# Design review: an antibody Fv against the Rcas_0037 MPN domain

The target is the MPN domain of the UPF0758 protein Rcas_0037 from Roseiflexus castenholzii.

Target sequence, whose residues take no prefix: QIRSPTDAAQLMQIEMSHLDQEQLRAICLDTKNRVQKIQTVYVGSLNASMVRIGEVFKEAIRLNSASIIVVHNHPSGDPTPSPEDIVVTRQMIEAGRLLDIDVLDHLVIGNGRFVSMRERGLA

Starting Fv, with heavy (H:) and light (L:) chains each numbered sequentially: VH: EVQLVESGGGLVQPGGSLRLSCAASGFTFSINRMNWVRQAPGKGLEWVGQIRNKARSYTTHYAESVKGRFTISRDDSKNSLYLQMNSLKTEDTAVYYCARELTIYPGLDYWGQGTTVTVSS VL: DIVMTQTPLSLSVTPGQPASISCKSSQSFDGYYSQGKLNWVLQKPGQSPQRLIYEVSKRSSGVPDRFSGSGSGTDFTLKISRVEAEDVGVYYCMQSLIVFTFGQGTKLEIK

The predicted pose of the binder on its target:
């Protein structure tokens, strides 16, 4: 179902590119990369001290998901990752190692564009 | 430094049982998936099975050739991985390796020295 | 199960010459999040296996740059640009998409 960053971005673009605040969402995936659930985790400016790691993985643990993709939007329309985006990404990957749930990627959604942290070597 | 040390190999008759151990050190054992791989004399490598960590309820997976006969377990307080082998067959004769698996880069990055199991009448 | 097929199964090489080992999988590693699930393992004579290449092309620590991996989809290749005496052993490809499956192994010998 989700095989590439473009697949995940196409799934999320319509809903997230128009949001007036940042939101962080988790796409929970099964072993065949099919979407089990899309969970809004946090609303507000993304910042390492504000992201509660337990909430990122809560539904994935409940659903016994194999992996997640984390997605957030920039209301400005510019998907360029901030330093805080990079820090949060690293924290989520480390937590995923502890929980045995792969964090496949972190996408930043802008207006008609997106950035994959994995493709940029930032994750 | 990462170390994995297998033990418990030996000679056993067909139909018998044997329990292998793997002592781990030099890393946080409790978060890793752990695997057993075997190699019959003069043959290639064959994956035997895997055990997940506590967060994934220690779920196990097995190669079809051993399913129902072998059981993998772990004791995170002792940094130890185990392989219980029942109803052994001559084709189970092999060197048995334990191997560490990383979740972010799936693969077997560290291997032990192996312990030899011989199933012979 | 994903079947991994190696060719050749045996390779005899003059020191200093290149070597190439092919690995084909029964299932495609298509999709960005499925790629990179191909590894190479080396077992030198009398030793336990050791990881050589992970994520198709990344060398493990201490692996000389004469080793390179490449490929995508179903077709993967390990190349040694100049074979040295210490390279003797058996090379296995290993898929890590659905647990693990090894190829049959390729024995590399020096002429």
């Amino acid at each position: 179902q989700i095989r590439s960053p473009t697949d995940a971005a196409q799934l999320m673009q319509i809903e997230m590119s128009h949001l007036d605040q940042e939101q962080l969402r988790a796409i929970c995936l099964d072993t065949k990369n099919r979407v089990q659930k899309i969970q809004t985790v946090y609303v507000g400016s993304l910042n390492a001290s504000m992201v509660r790691i337990g909430e990122v993985f809560k539904e994935a643990i409940r659903l016994n998901s194999a992996s997640i993709i984390v997605v957030h939007n920039h209301p400005s329309g510019d998907p360029t990752p901030s330093p805080e985006d990079i820090v949060v990404t690293r924290q989520m990957i480390e937590a995923g190692r502890l929980l045995d749930i792969d964090v496949l990627d972190h996408l930043v959604i802008g207006n008609g564009r997106f950035v994959s942290m994995r493709e940029r070597g930032l994750a | 430094e990462v170390q994995l040390v297998e033990s418990g190999g030996g000679l056993v008759q067909p139909g018998g049982s044997l329990r292998l151990s793997c002592a781990a050190s030099g890393f946080t054992f409790s978060i890793n998936r752990m695997n057993w791989v075997r190699q019959a004399p003069g043959k290639g490598l064959e994956w035997v099975g895997q055990i997940r960590n506590k967060a994934r309820s220690y779920t196990t997976h097995y190669a079809e050739s051993v399913k129902g006969r072998f059981t993998i377990s772990r004791d995170d307080s002792k940094n130890s991985l185990y392989l219980q082998m029942n109803s052994l067959k001559t084709e189970d004769t092999a060197v048995y390796y334990c191997a560490r698996e990383l979740t972010i880069y799936p693969g077997l990055d560290y291997w032990g020295q192996g312990t030899t199991v011989t199933v012979s009448s | 199960d994903i079947v991994m097929t190696q060719t050749p199964l045996s390779l005899s090489v003059t020191p200093g010459q290149p070597a190439s080992i092919s690995c084909k999988s029964s299932q495609s590693f298509d999709g960005y999040y499925s790629q990179g699930k191909l590894n190479w393992v080396l077992q030198k004579p009398g030793q336990s296996p050791q990881r050589l290449i992970y994520e198709v092309s990344k060398r493990s620590s201490g692996v000389p740059d004469r080793f390179s991996g490449s490929g995508s989809g179903t077709d993967f290749t390990l190349k040694i640009s100049r074979v040295e005496a210490e390279d003797v052993g058996v090379y296995y490809c290993m898929q890590s998409l659905i647990v693990f499956t090894f190829g049959q192994g390729t024995k590399l010998e020096i002429k």

All structures and binding effects described here are computed predictions, and none has been measured.

## Trial 1: H:R56→K

The predicted change in binding for H:R56→K, in CDR-H2, is an increase over the starting design. The arginine lies against D100 and hydrogen-bonds to N64 and to the backbone of S65 and D100. Lysine keeps the positive charge and all of these contacts except the bond to N64, which therefore seems dispensable. Elsewhere, L:E55 gains a salt bridge with R118, which may contribute, since the local contacts do not explain the improvement. This variant becomes the template, the running best on which later mutations are made.

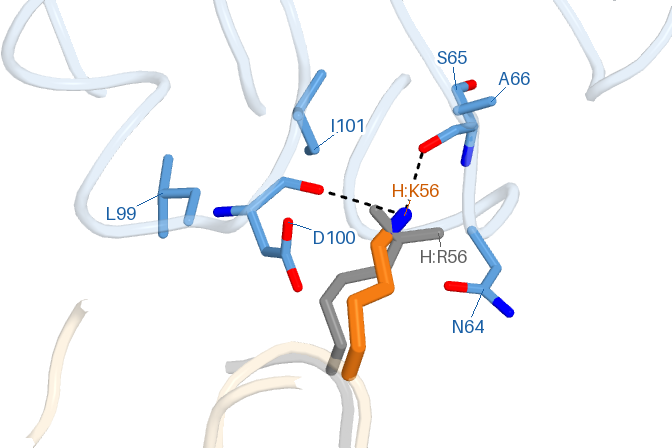
H:R56→K is shown with the old side chain in gray, the new one in orange, and target residues N64, S65, A66, L99, D100 and I101 in blue. These views use one predicted model apiece and draw its polar contacts as dashes; the text follows the consensus of the predictions, so the two can differ.

## Trial 2: H:N32→H and L:Y33→A

With H:N32→H in CDR-H1 and L:Y33→A in CDR-L1, the binder is predicted to hold the target far less tightly than the template does. H:N32 has no stable target contact. L:Y33, however, nestles among I2, R3, S4, P5, I69, L104 and D105, hydrogen-bonds to D105, and pairs its backbone with that of R3. The variant cannot be placed reliably on the target. Losing the aromatic ring is the likelier cause, although the two mutations are not separated. Neither is kept.

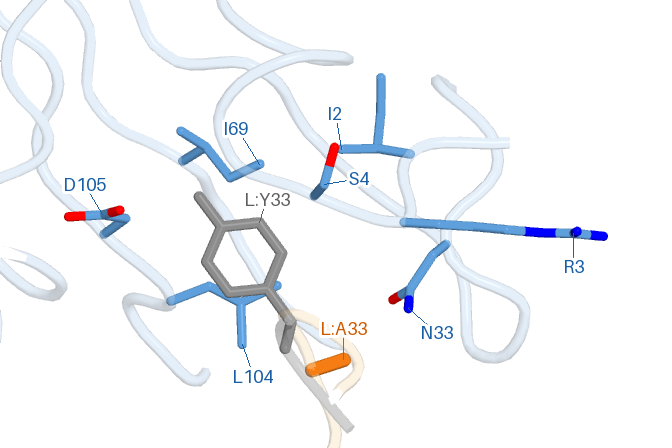
L:Y33→A is shown with target residues I2, R3, S4, N33, I69, L104 and D105.

## Trial 3: L:Y33→T

Carrying L:Y33→T, the binder is expected to attach far less firmly. No dependable bound structure emerges, and here a single mutation is responsible. Threonine retains a hydroxyl, but its short, branched side chain probably cannot reach D105 or fill the space between the target's N-terminal segment, I69 and L104. The template keeps its tyrosine.

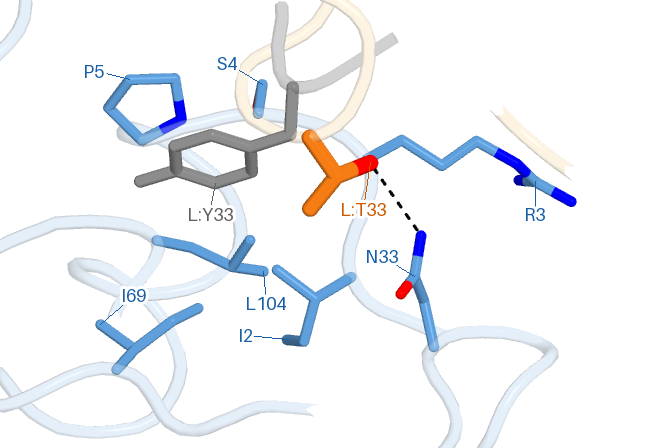
L:Y33→T is shown with target residues I2, R3, S4, P5, N33, I69 and L104.

## Trial 4: L:Y32→R

Following L:Y32→R, the modelled binding is much weaker. This CDR-L1 tyrosine rests against S4, P5, R118 and E119, makes a backbone-to-backbone hydrogen bond with R3, and bonds to the backbone of R118 and E119. The arginine variant has no trustworthy placement. A flexible cation is plausibly a poor substitute for a flat ring here, especially near the positive charges of R3 and R118. The mutation is dropped.

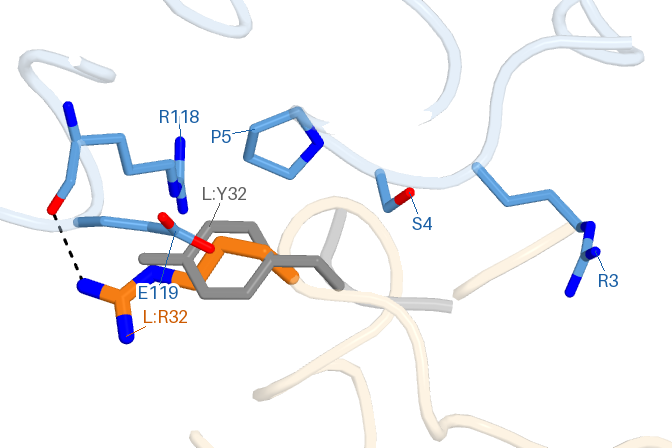
L:Y32→R is shown with target residues R3, S4, P5, R118 and E119.

## Trial 5: H:Y105→F

Modelling H:Y105→F, in CDR-H3, suggests essentially unchanged binding. The tyrosine makes no lasting contact with the target, whereas phenylalanine leans on R118. The hydroxyl thus appears unnecessary, and the added packing brings no clear benefit. The template stays as it is.

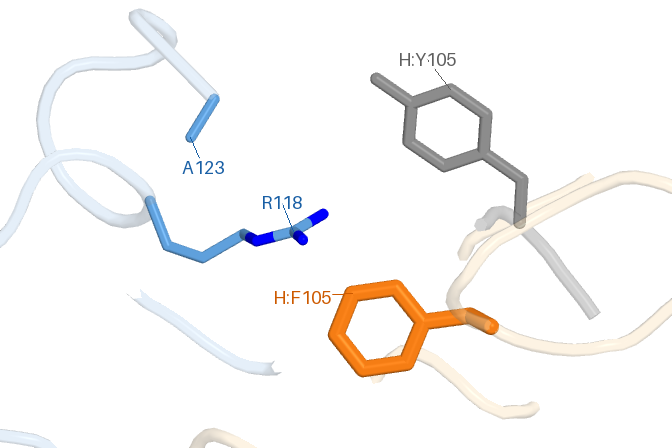
H:Y105→F is shown with target residues R118 and A123.

## Trial 6: L:D30→L and L:L38→V

The computed verdict on L:D30→L and L:L38→V, both in CDR-L1, is unfavorable for binding. L:D30 forms a salt bridge with R3, which the uncharged leucine loses without finding another contact. Neither leucine nor valine at L:38 steadily touches the target. The lost charge pair is the visible explanation, but the smaller valine could also alter how the loop is supported. Both mutations are set aside.

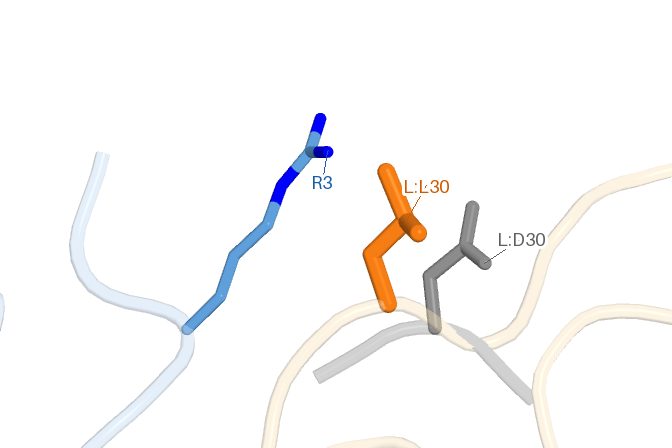
L:D30→L is shown with target residue R3.

## Trial 7: L:Y33→R

For L:Y33→R, the predicted change in binding is a large decrease. The variant yields no credible complex, so its new contacts cannot be read. Arginine is long and could in principle pair with D105, yet it does not replace the tyrosine. Taken with the threonine result, this suggests that the site depends on a ring fitting against nonpolar residues such as I2, I69 and L104. The template is unchanged.

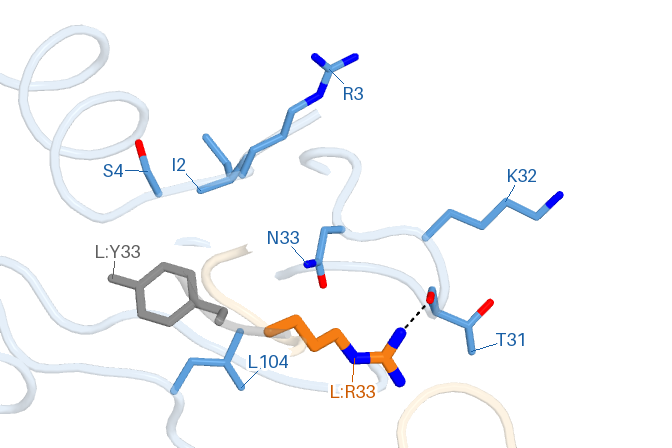
L:Y33→R is shown with target residues I2, R3, S4, T31, K32, N33 and L104.

## Trial 8: H:T103→D

With H:T103→D, in CDR-H3, the modelled binder appears to bind less tightly. Threonine only grazes R97, D100 and D102. Aspartate settles against R97 but forms no salt bridge with it. It also brings a negative charge near D100 and D102, and that repulsion may outweigh the closer packing. Threonine stays.

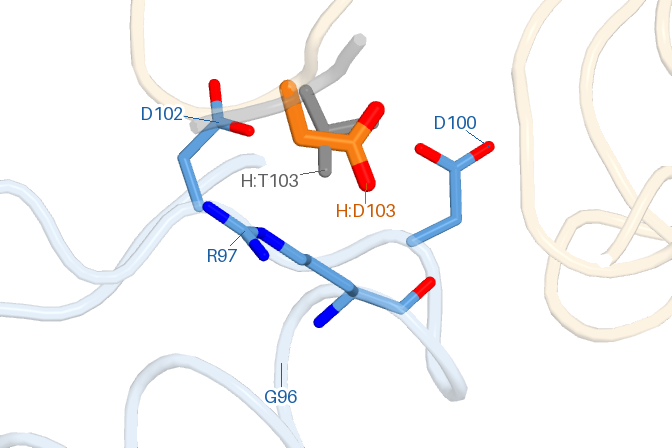
H:T103→D is shown with target residues G96, R97, D100 and D102.

## Trial 9: H:A55→T

Carrying H:A55→T, in CDR-H2, the binder is predicted to attach less firmly. Both side chains sit against L99 at the end of a target helix, so the contacts alone do not explain the loss. Threonine's polar hydroxyl may suit the leucine surface poorly, or its branching near the backbone may strain the loop. The template retains alanine.

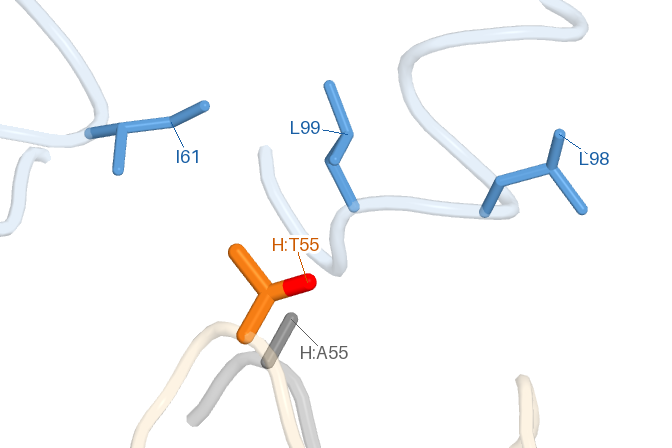
H:A55→T is shown with target residues I61, L98 and L99.

## Trial 10: H:R52→N

Following H:R52→N, also in CDR-H2, the binder is expected to bind much more weakly. The arginine forms a salt bridge with D100, in the loop just beyond that helix. With the shorter, neutral asparagine, no reliable binding arrangement is found. This suggests that the charge pair is a main anchor, even though other basic heavy-chain residues also meet D100. The mutation is not carried forward.

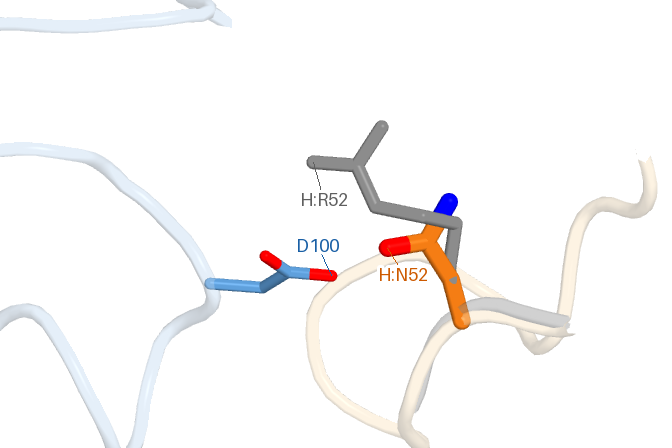
H:R52→N is shown with target residue D100, with the variant laid onto the template's pose.

## Trial 11: H:R33→Y and L:Y33→M

Modelling H:R33→Y together with L:Y33→M suggests far poorer binding. H:R33, in CDR-H1, forms salt bridges with D100 and D102, which tyrosine cannot make. Methionine at L:33 is hydrophobic but has neither the ring nor the hydroxyl of the residue it replaces. The variant's position on the target is uncertain, and either mutation could account for the loss. Neither enters the template.

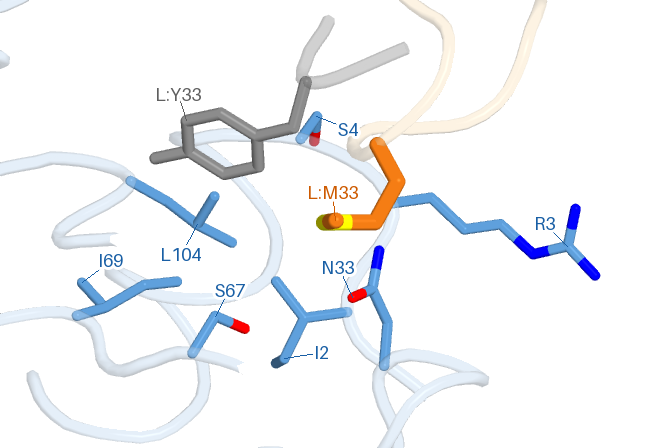
L:Y33→M is shown with target residues I2, R3, S4, N33, S67, I69 and L104.

## Trial 12: L:G36→M

Evaluated for its effect on binding, L:G36→M in CDR-L1 is predicted to be favorable. Glycine has no steady contact, while methionine reaches R118, whose long aliphatic stem can suit a flexible nonpolar partner. Across the interface, H:I31 gains packing against R97, and H:N53 gains hydrogen bonds to the R97 backbone and, through its own backbone, to D100. L:Y32 loses its bonds to the backbone of R118 and E119. The benefit may come from both the new packing and a small resettling of the binder. This variant becomes the template.

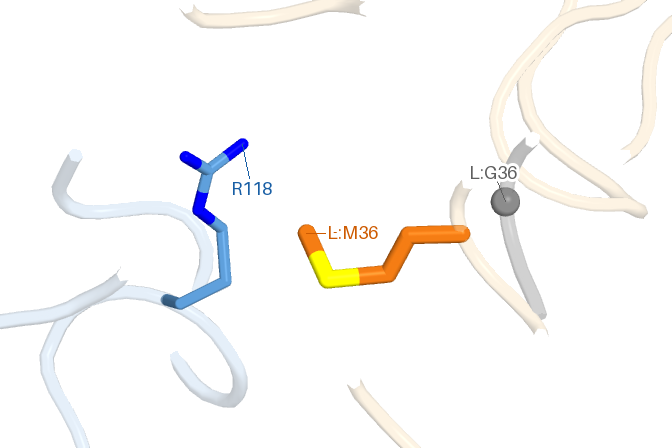
L:G36→M is shown with target residue R118.

## Trial 13: H:N53→K and L:Y33→H

The computed effect of H:N53→K with L:Y33→H is a large decrease in binding. H:N53, in CDR-H2, hydrogen-bonds to the backbone of R97 and L98 and also engages D100, a close arrangement that the longer lysine may not reproduce. Histidine at L:33 is aromatic, but smaller and more polar than tyrosine. No convincing complex is obtained, and the loss cannot be assigned to either mutation alone. Both are discarded.

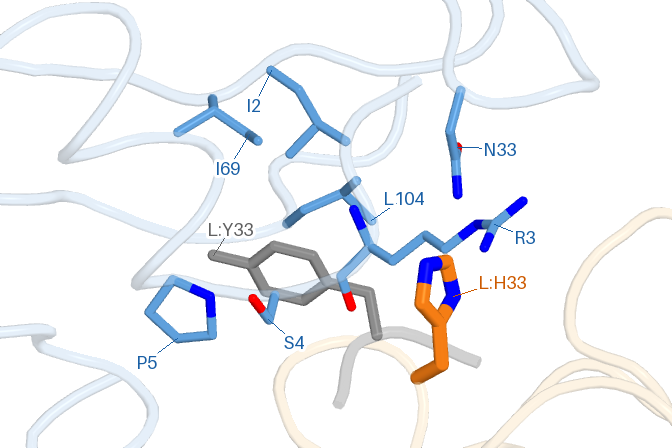
L:Y33→H is shown with target residues I2, R3, S4, P5, N33, I69 and L104.

## Trial 14: H:A55→F

With H:A55→F, the binder is predicted to bind about as tightly as the template. Phenylalanine keeps the contact with L99 and extends to L98, while H:R52 gains packing against D100. Because this large ring is tolerated, threonine's penalty in trial 9 more likely reflects polarity or branching than size. The extra contact gives no clear advantage, and alanine remains.

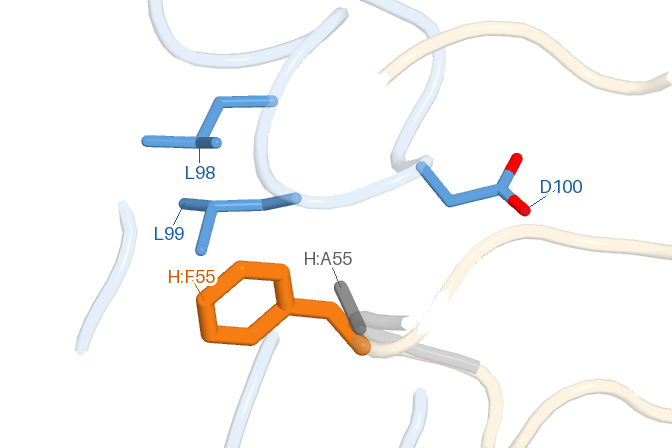
H:A55→F is shown with target residues L98, L99 and D100.

## Trial 15: H:K56→N and H:I104→L

Carrying H:K56→N in CDR-H2 and H:I104→L in CDR-H3, the binder is expected to attach less firmly. Asparagine still lies against D100 and hydrogen-bonds to it, replacing lysine's bond to the D100 backbone, but the positive charge is gone. Leucine preserves the packing against I93 but lacks the bond that the H:I104 backbone makes to R118.

Elsewhere, L:Y32 regains its bond to the R118 backbone, and H:N53 loses its backbone bond to D100. Reduced charge attraction and a shifted CDR-H3 are both plausible causes. The template takes neither mutation.

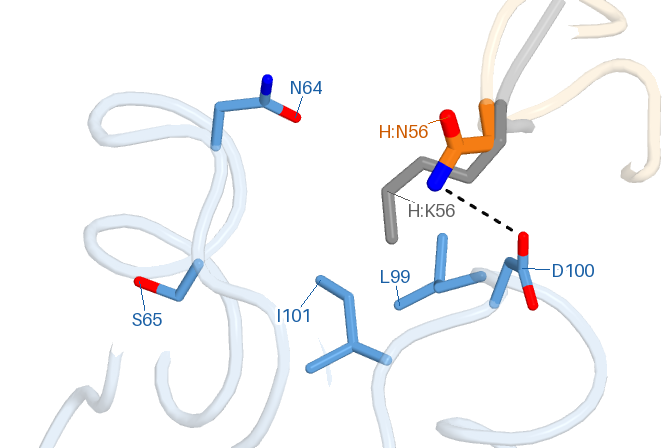
H:K56→N is shown with target residues N64, S65, L99, D100 and I101.

## Trial 16: H:L102→E and H:Y105→P

Following H:L102→E and H:Y105→P, both in CDR-H3, the binder is predicted to bind more strongly. Leucine only brushes R97, whereas glutamate forms a salt bridge with it. Proline gives up the tyrosine's faint contact with R118 and A123 and may stiffen the loop. L:Y32 recovers its bonds to the backbone of R118 and E119, while H:I104 loses its backbone bond to R118. The salt bridge is an attractive explanation, but neither mutation is tested alone. Both join the template.

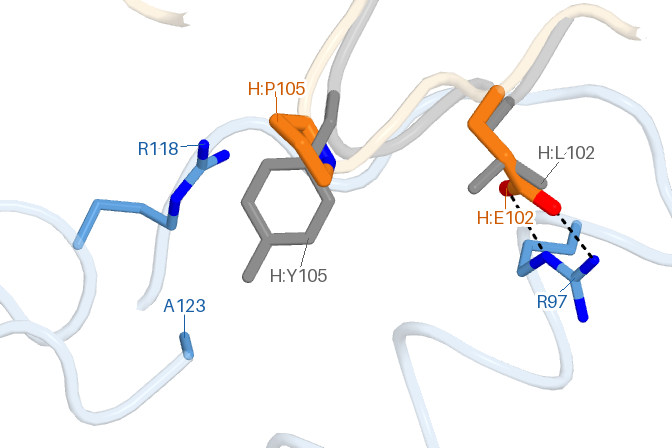
H:L102→E and H:Y105→P are shown with target residues R97, R118 and A123.

## The resulting design

The best design of the series carries H:R56→K, H:L102→E, H:Y105→P and L:G36→M. Its predicted binding is far better than that of the starting design, and its interface is modelled with confidence.

Final sequence: VH: EVQLVESGGGLVQPGGSLRLSCAASGFTFSINRMNWVRQAPGKGLEWVGQIRNKAKSYTTHYAESVKGRFTISRDDSKNSLYLQMNSLKTEDTAVYYCAREETIPPGLDYWGQGTTVTVSS VL: DIVMTQTPLSLSVTPGQPASISCKSSQSFDGYYSQMKLNWVLQKPGQSPQRLIYEVSKRSSGVPDRFSGSGSGTDFTLKISRVEAEDVGVYYCMQSLIVFTFGQGTKLEIK

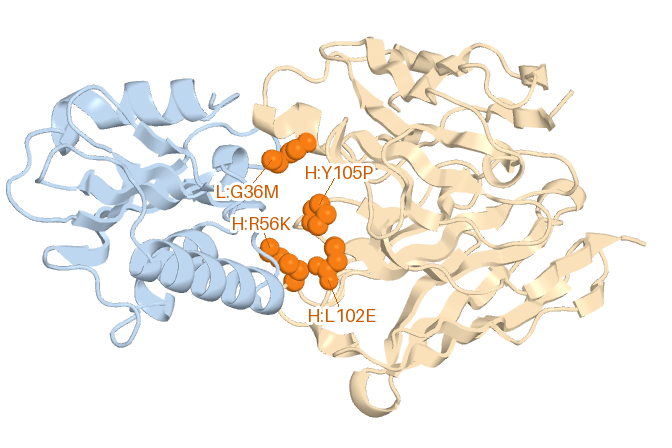
The whole final complex is shown with the target in pale blue, the binder in pale orange, and side chains that differ from the start as orange spheres.

## What this target wants from a binder

The predictions favor tyrosines at L:32 and L:33, where the backbone pairs with R3 and the rings pack around the target's N-terminal segment. Every variant that replaces either fares far worse, although the alanine, methionine and histidine replacements at L:33 are seen only alongside other mutations.

They also favor positive charge around D100 and D102, supplied by H:R33, H:R52 and H:K56. The evidence is clearest for H:R52, and at H:56 lysine ranks above arginine. Nearby, the short amide of H:N53 bonds to the backbone at the helix end, while the nonpolar H:I31, H:A55 and H:I104 cover R97, L98, L99 and I93.

Around these anchors, the preferred design meets the target's arginines with acids: L:D30 pairs with R3, L:E55 with R118, and H:E102, introduced together with H:P105, with R97. Methionine at L:36 adds useful packing against R118.

The predictions argue against replacing the CDR-L1 tyrosines, removing basic residues that face D100, and placing aspartate at H:103 or threonine at H:55. Phenylalanine at H:55 or H:105 is tolerated, but its added contact brings no clear gain in predicted binding.